Side-chain substitutions in a minibinder against a peroxiredoxin

The binder covers a patch of helices and adjoining loops on a peroxiredoxin from an Alphaproteobacteria bacterium. The surface mixes small and hydrophobic side chains with polar and acidic ones. All structures and binding effects described here are computed, and none has been measured in the laboratory.

Target sequence: MSDSNTEKLPISKLSLIVQSGDVYQIHYAFATASAALAINIPVTMFFTMAASRAVMGTGDQAGWRAMTTCAGQSGAEMDAGFSARNIGTMEELISACVALGARFLICEMGLKALDLERDTLRPDLKFEVGGLVTFLSDAERDGQIIYI

Starting binder, 69 residues: QSKRERMIEIIREMAESEDEEEIEYLLEKAKALFGPGTPLVYALKFVARQVPPEHRRRVLERLLEIVED

Predicted starting complex, target first:
Amino acid sequence: MSDSNTEKLPISKLSLIVQSGDVYQIHYAFATASAALAINIPVTMFFTMAASRAVMGTGDQAGWRAMTTCAGQSGAEMDAGFSARNIGTMEELISACVALGARFLICEMGLKALDLERDTLRPDLKFEVGGLVTFLSDAERDGQIIYI
Amino acid sequence: QSKRERMIEIIREMAESEDEEEIEYLLEKAKALFGPGTPLVYALKFVARQVPPEHRRRVLERLLEIVED
Repeated sequence: MSDSNTEKLPISKLSLIVQSGDVYQIHYAFATASAALAINIPVTMFFTMAASRAVMGTGDQAGWRAMTTCAGQSGAEMDAGFSARNIGTMEELISACVALGARFLICEMGLKALDLERDTLRPDLKFEVGGLVTFLSDAERDGQIIYI
Repeated sequence: QSKRERMIEIIREMAESEDEEEIEYLLEKAKALFGPGTPLVYALKFVARQVPPEHRRRVLERLLEIVED
């Protein structure tokens, strides 16, 4: 008799509101999401407000690279330090989330608040546009919501 | 044969391996095949280095299903 990992899931779904302008916190939001996906917990990440910048652009122009930590270092500097220490880097964690089927929502209110354009969202995340009602309707009774 | 089929073979071998050195070798083959900066290679690096060994096989098998369509 094999273990049924599906029946032993600690929560049915992890739903993350990501609003932080601190790139440390954005990195850990992706770390948390990827860990949940690694144990078969479905994940929705809802980006809004300052965090929306992190998911604009691609490659060397990726927005998270120019954002700052609470200590004042750039996202690019933060991530280079993580790479040097064999900590999962931003693009590694994002790629894991995409490959393992995370759902990504972007909040129109957050885009308006920061004068950001939908067309600059990185296409690999395949963002769906929605608001907080969409996010809450996607959440599950036996799931958990994390605000970052 | 095709790059996709060769990558599927690499992922399948990673999922069946319990040898950390073999897993790192297979990750290097994946980097050489698709390039180190591609999303799939990033995801494989995540699995090899961040996912505990006891979950790795299952995660790689799920990733394989997604790649195989």

At the start, the binder's third helix faces target Ser34 and the stretch from Glu91 to Ala96, while its fourth helix faces Ala38, Ile39, Ala99 and Leu100. Each candidate is made from, and compared with, the best design so far, called the incumbent.

The first candidate changes phenylalanine 46 to tryptophan, and the predicted effect is an increase in binding. In the third helix, the phenylalanine lies against target Ser34, Leu93 and Ala96. The tryptophan gives up Leu93 but also reaches Ala38, Glu92 and Leu100, and binder Ala43 now meets target Ser95. The larger ring probably fills more of a surface where small side chains leave room. Trp46 is carried forward.

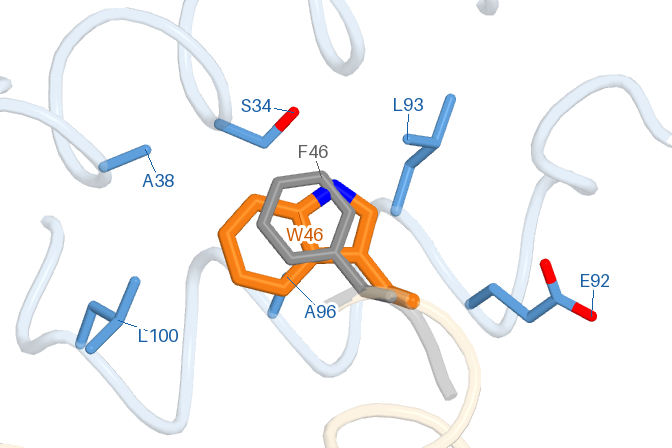
Phenylalanine 46 to tryptophan near target Ser34, Ala38, Ala96 and Leu100, with the old side chain gray, the new one orange and target residues blue. Dashes in these pictures mark polar contacts in a single prediction; a bond that most other predictions lack is treated as absent in the text.

With arginine 58 changed to histidine, predicted binding resembles that of the incumbent. This fourth-helix arginine forms a hydrogen bond with the backbone of target Ala38, whereas the histidine touches and hydrogen-bonds to Asn40. One polar interaction appears to compensate for the other, and Arg58 stays.

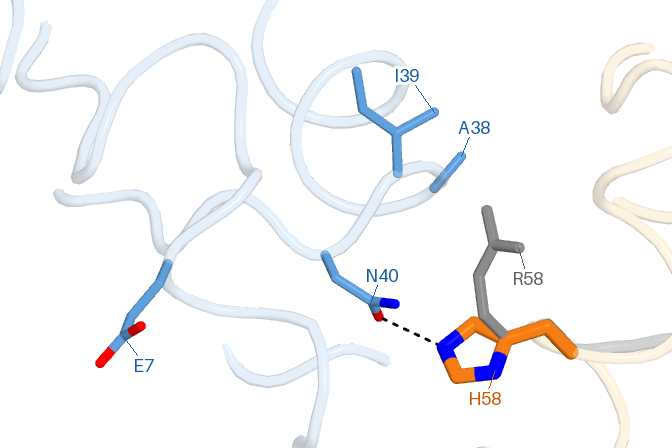
Arginine 58 to histidine, with target Ala38, Ile39 and Asn40.

With leucine 63 changed to lysine, the binder is expected to bind far less tightly. The leucine, also in the fourth helix, rests against target Ala99 and Leu100. The variant cannot be placed reliably on the target, so its contacts are unknown, but a charged amine is plausibly a poor match for these nonpolar neighbors.

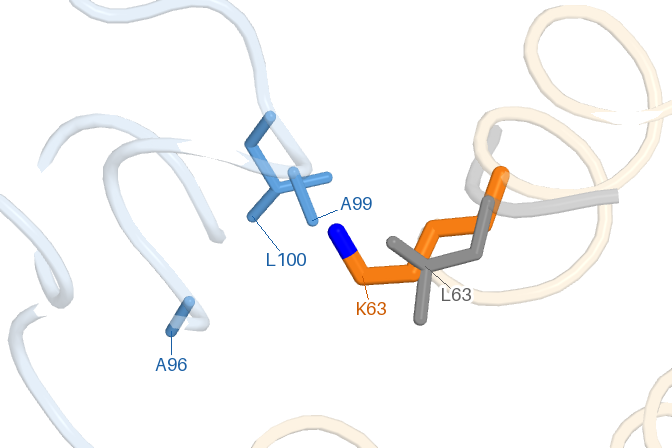
Leucine 63 to lysine, overlaid on the earlier design's pose, with target Ala96, Ala99 and Leu100.

Changing tyrosine 42 to tryptophan has essentially no effect on predicted binding. Either ring lies against target Glu91 and Glu92 from the third helix. The extra bulk finds no new partner, which may explain why it brings no benefit, and the incumbent keeps Tyr42.

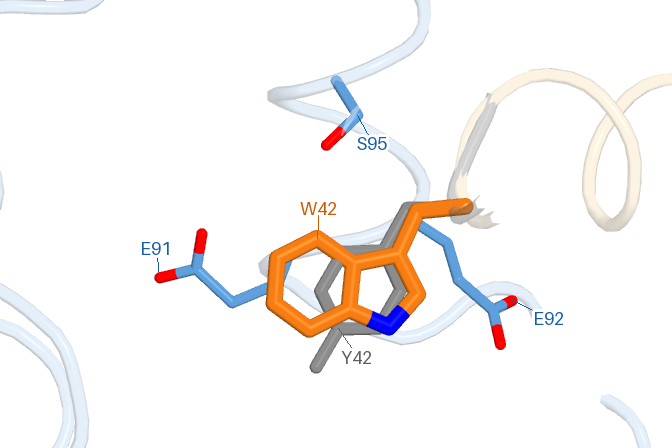
Tyrosine 42 to tryptophan, with target Glu91, Glu92 and Ser95.

For alanine 43 to histidine, predicted binding falls far behind that of the incumbent. The alanine's methyl group sits against target Ser95, and the histidine variant has no dependable bound arrangement. A likely reading is that the third helix runs too close to the target here to admit a ring.

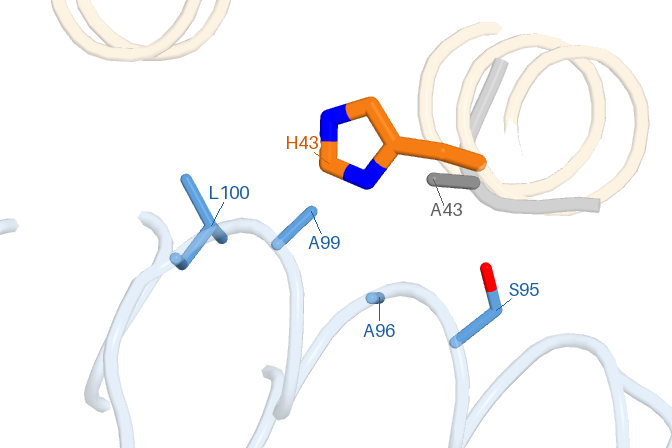
Alanine 43 to histidine, with target Ser95, Ala96, Ala99 and Leu100.

With alanine 48 changed to tyrosine, the binder is expected to bind more tightly. Neither residue makes lasting contact with the target, but the interface shifts around this third-helix position. Binder Trp46 gains a hydrogen bond to target Ser34, and binder Arg49 gains one to Ser83 along with contact with Asn86. Meanwhile binder Gln50 loses its bond to the Asn86 backbone, and binder Val59 leaves Leu100. The effect seems indirect, perhaps through the seating of the helix. Tyr48 joins the incumbent.

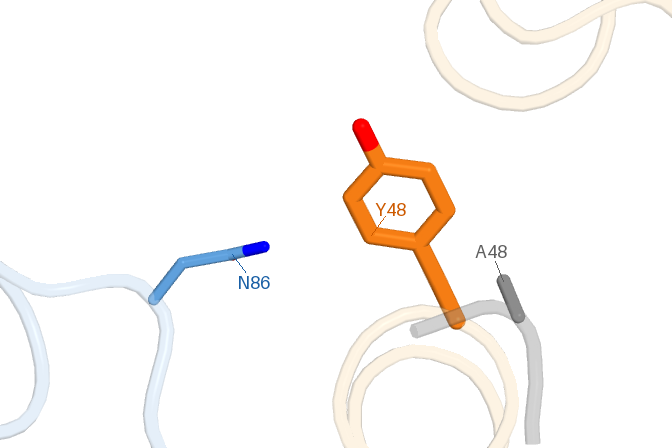
Alanine 48 to tyrosine, with target Asn86.

Changing histidine 55 to tyrosine gives a predicted decrease in binding. In the incumbent, this fourth-helix histidine has no persistent target partner. The tyrosine reaches target Ile39, but binder Arg58 loses its hydrogen bond to the Ala38 backbone. In this setting the new hydrophobic contact may not repay that loss, and His55 is retained.

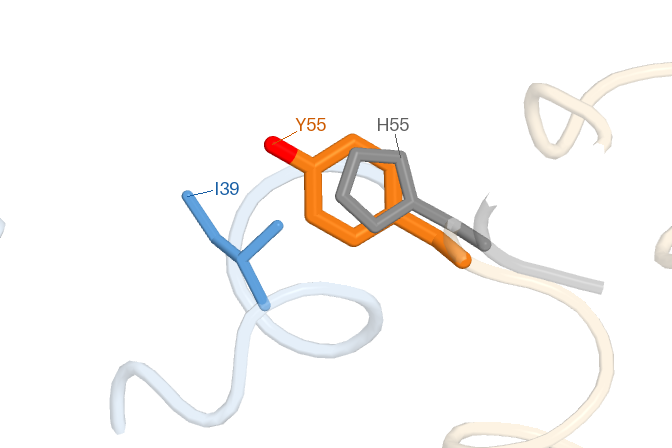
Histidine 55 to tyrosine, with target Ile39.

The next candidate combines alanine 43 to methionine, arginine 49 to glutamine, valine 59 to isoleucine and isoleucine 66 to phenylalanine. Its predicted binding trails the incumbent's by a wide margin. Arg49, in the third helix, hydrogen-bonds to target Ser83 and the Ile87 backbone, lies along Asn86 and Gly88, and forms a salt bridge with Glu92. The shorter, neutral glutamine only grazes Asn86 and Glu92.

Met43 extends from target Ser95 to Ala99, Ile59 keeps the contact with Ala38, and position 66 trades Leu100 for Ala99. Binder Trp46 loses its Ser34 bond and Glu92 contact, and binder Gln50 its bond to the Gly88 backbone. The lost arginine network is a plausible cause, though no substitution is isolated.

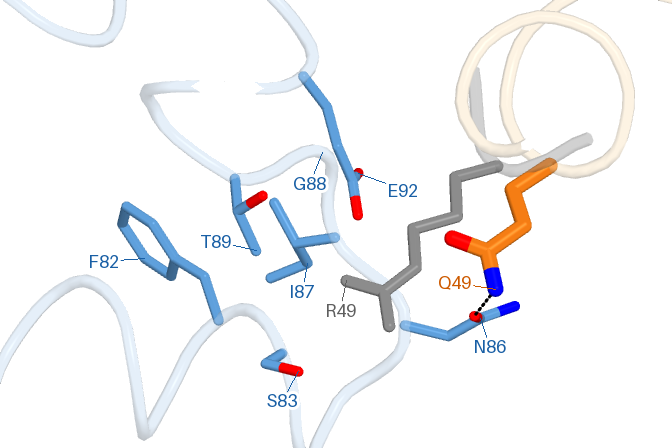
Arginine 49 to glutamine, with target Ser83, Asn86, Ile87, Gly88 and Glu92.

With tyrosine 42 to asparagine, alanine 43 to leucine, tryptophan 46 to phenylalanine and glutamine 50 to threonine together, the binder is expected to bind much more weakly. All lie in the third helix. Asn42 still meets target Glu91 and Glu92, and Leu43 touches Ala96 and Ala99 in place of Ser95. Phe46 lacks the ring NH that can bond to Ser34 and no longer reaches Ala38 or Leu100. Thr50 merely brushes Gly88 and Leu93, without the glutamine's backbone bond. The result fits the earlier preference for tryptophan, but the loss cannot be apportioned.

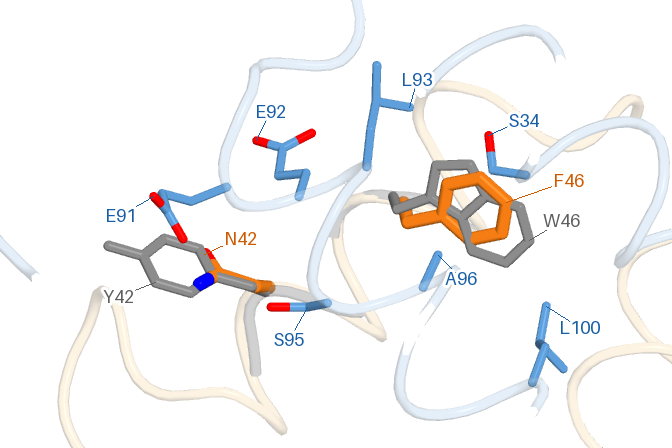
Tryptophan 46 to phenylalanine and tyrosine 42 to asparagine, with target Ser34, Glu91, Glu92, Leu93 and Ala96.

Combining proline 39 to asparagine, alanine 43 to proline, leucine 63 to valine and isoleucine 66 to threonine produces a large predicted decrease in binding. In the incumbent, binder Pro39 skims target Ser95, Ala43 rests on it, and Leu63 and Ile66 both meet Leu100. No trustworthy complex emerges for the variant. Proline could distort the third helix, and the smaller residues at 63 and 66 could leave Leu100 poorly covered, but these possibilities are not separated.

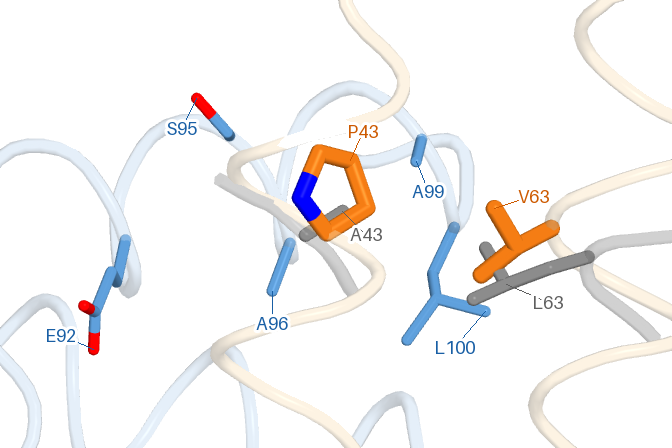
Alanine 43 to proline and leucine 63 to valine, with target Ser95, Ala96, Ala99 and Leu100.

Another candidate carries arginine 49 to asparagine, glutamine 50 to phenylalanine, arginine 58 to lysine and arginine 62 to lysine. Its predicted binding is far below the incumbent's, and its position on the target is uncertain. The original residues supply the Arg49 network, the backbone bonds from Gln50 to target Gly88 and from Arg58 to target Ala38, and contact between Arg62 and target Leu100. Disturbing both helices at once may remove too much support.

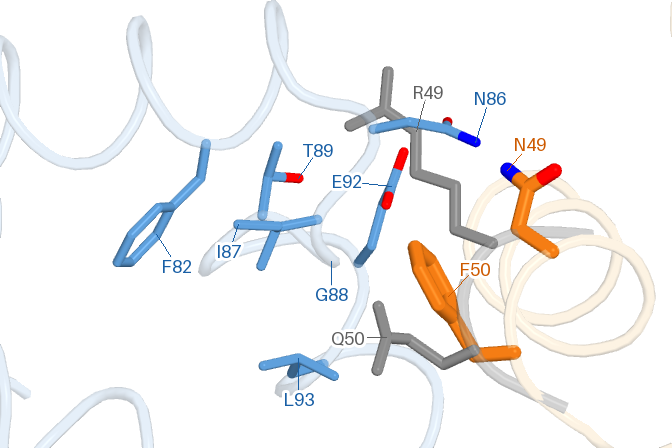
Arginine 49 to asparagine and glutamine 50 to phenylalanine, with target Asn86, Ile87, Gly88, Glu92 and Leu93.

With valine 59 changed to glutamine, the binder is expected to hold the target far less tightly. The valine sets a compact hydrophobic group from the fourth helix against target Ala38. The variant settles into no convincing binding mode, possibly because a longer, polar side chain is hard to accommodate against an alanine methyl group.

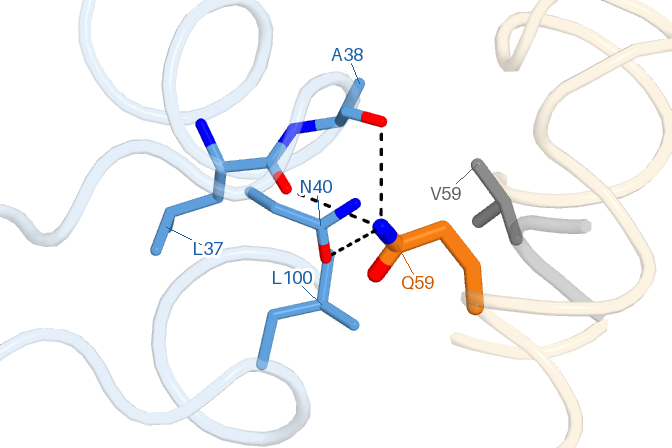
Valine 59 to glutamine, with target Leu37, Ala38, Asn40 and Leu100.

Changing arginine 49 to phenylalanine lowers predicted binding sharply. The ring keeps contact with target Asn86 but cannot supply the hydrogen bonds to Ser83 and Ile87 or the salt bridge with Glu92. Binder Trp46 also loses its bond to Ser34. This single substitution suggests that bulk cannot replace the arginine's charge and hydrogen-bond donors.

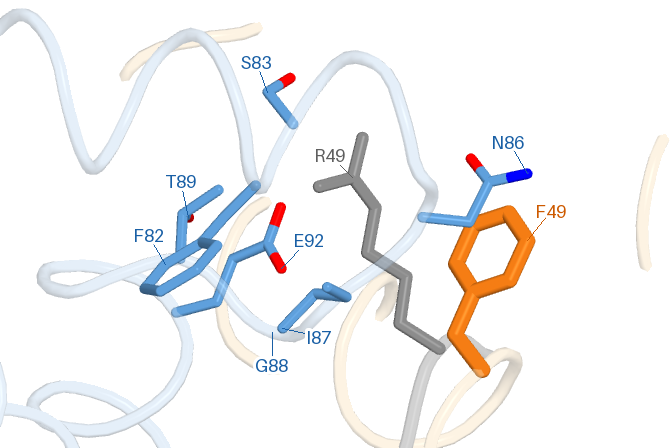
Arginine 49 to phenylalanine, with target Ser83, Asn86, Ile87, Gly88 and Glu92.

For tyrosine 42 to arginine, predicted binding trails that of the incumbent. The arginine keeps the contacts with target Glu91 and Glu92, adds Ser95 and forms a salt bridge with Glu91. However, binder Arg49 loses its bond to Ser83, and binder Gln50 its bond to the Gly88 backbone. The new charge pair apparently does not offset the disruption further along the helix.

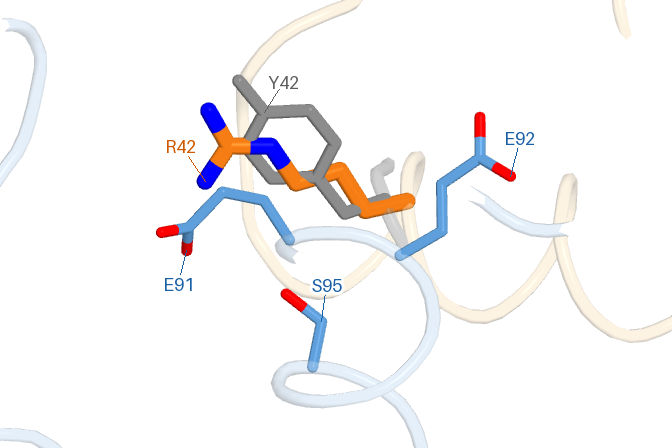
Tyrosine 42 to arginine, with target Glu91, Glu92 and Ser95.

With arginine 49 changed to methionine, much weaker binding is expected. Methionine is long and flexible but uncharged, and it keeps no stable hold on the target loop or Glu92. Binder Trp46 loses its Ser34 bond and Glu92 contact, and binder Gln50 its Gly88 bond, although binder Val59 gains Leu100. As with phenylalanine, removing the arginine's polar head seems to loosen neighboring interactions too.

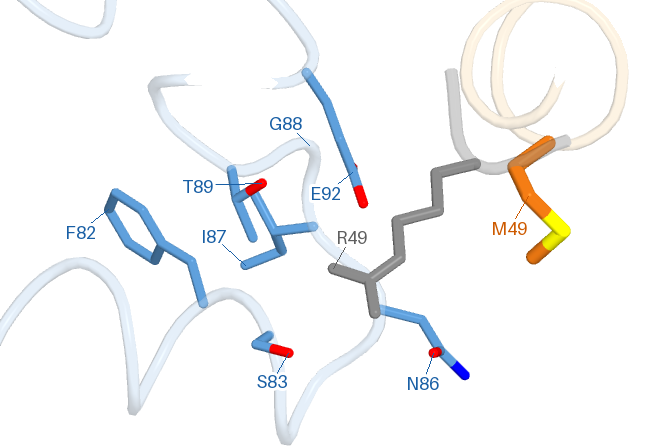
Arginine 49 to methionine, with target Ser83, Asn86, Ile87, Gly88 and Glu92.

Changing leucine 63 to valine on its own causes a large drop in predicted binding. The leucine contacts target Leu100, whereas the shorter valine scarcely reaches Ala99 or Leu100. Binder Val59 picks up Leu100, but Trp46 loses its bond to target Ser34, and Arg49 loses its Ser83 bond and Asn86 contact. Taken with the lysine result, this suggests that the position needs both nonpolar character and sufficient reach.

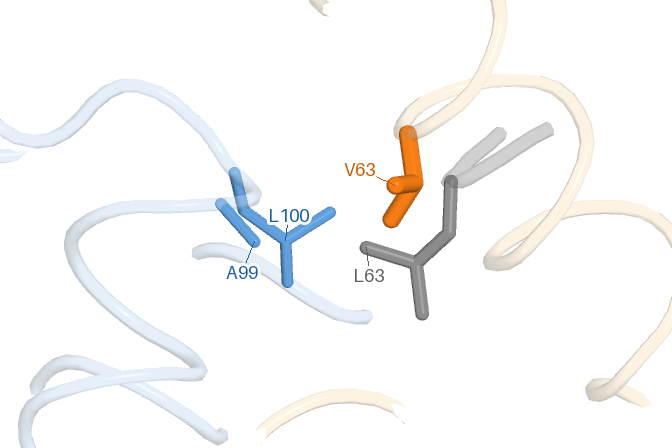
Leucine 63 to valine, with target Ala99 and Leu100.

For lysine 45 to arginine, predicted binding surpasses that of the incumbent. Both residues lie against target Glu92 from the third helix, and the only other change is that binder Arg49 loses its bond to the Ile87 backbone. Arginine's broad charged group may suit the acidic neighborhood, but the contacts do not account for the gain. Arg45 is carried forward.

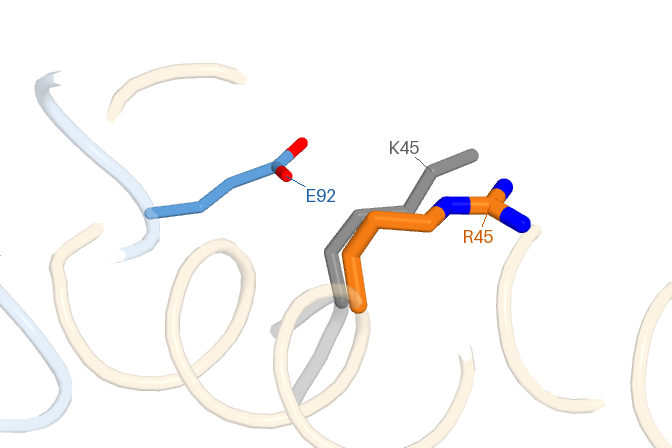
Lysine 45 to arginine, with target Glu92.

With threonine 38 to asparagine, tyrosine 42 to leucine, glutamine 50 to methionine and histidine 55 to tyrosine together, the binder is expected to bind more tightly. Binder position 38, in a loop, makes no sustained target contact in either form. Leu42 keeps target Glu91 and Glu92 and adds Ser95. Met50 gives up the hydrogen bond to the Gly88 backbone and lies against Ile87, Gly88 and Leu93, a largely nonpolar site that plausibly suits it.

Tyr55 rests on target Ile39, which the histidine hardly touches. Binder Arg62 gains contact with Asn40, while Arg58 again loses its Ala38 bond. Tyr55 alone lowers predicted binding in the earlier background, so here it may either benefit from its new context or be outweighed by the other substitutions. All are carried forward, with none individually credited.

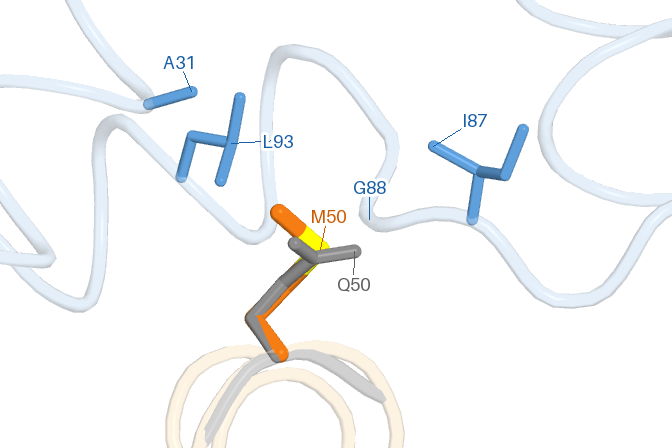
Glutamine 50 to methionine, with target Ala31, Ile87, Gly88 and Leu93.

This candidate is the best design overall. It differs from the start by Asn38, Leu42, Arg45, Trp46, Tyr48, Met50 and Tyr55, and it is predicted to bind far better, with a confidently modelled interface.

Final binder sequence: QSKRERMIEIIREMAESEDEEEIEYLLEKAKALFGPGNPLVLALRWVYRMVPPEYRRRVLERLLEIVED

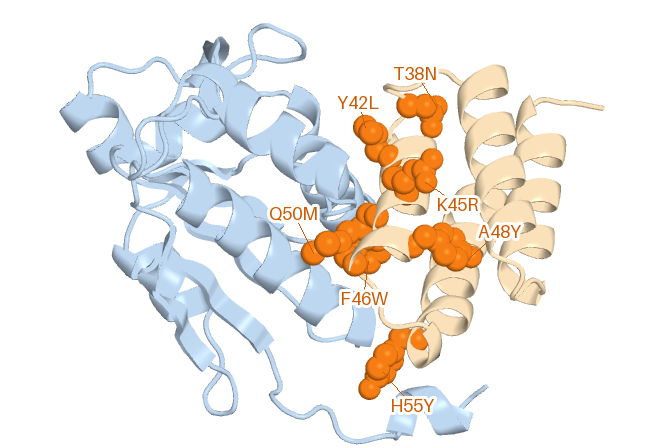
The final complex, with the target pale blue, the binder pale orange and side chains that differ from the start as orange spheres.

The predictions favor an interface built around binder Trp46 and Arg49. The tryptophan spans target Ala38, Glu92, Leu93, Ala96 and Leu100 and hydrogen-bonds to Ser34. In the final model the arginine bonds to target Ser83 and Asn86 and pairs with Glu92. In support, the predictions favor arginine over lysine at binder position 45, alanine at 43 against target Ser95, a compact hydrophobe at 59 against Ala38, and leucine at 63 near Leu100. Tyrosine at 48 appears to help without steady target contact.

Binder positions 42 and 58 allow some variation, accepting tryptophan and histidine respectively. Leu42, Met50 and Tyr55 are supported only as part of a combination, in which binder Arg62 also bonds to target Asn40 and the Leu37 backbone. The predictions argue against uncharged replacements for Arg49, a bulky residue such as histidine at 43, polar or charged residues at 59 and 63, and a shorter side chain at 63. They also discourage adding a contact at the expense of existing hydrogen bonds, as arginine at 42 does, unless the rest of the interface compensates.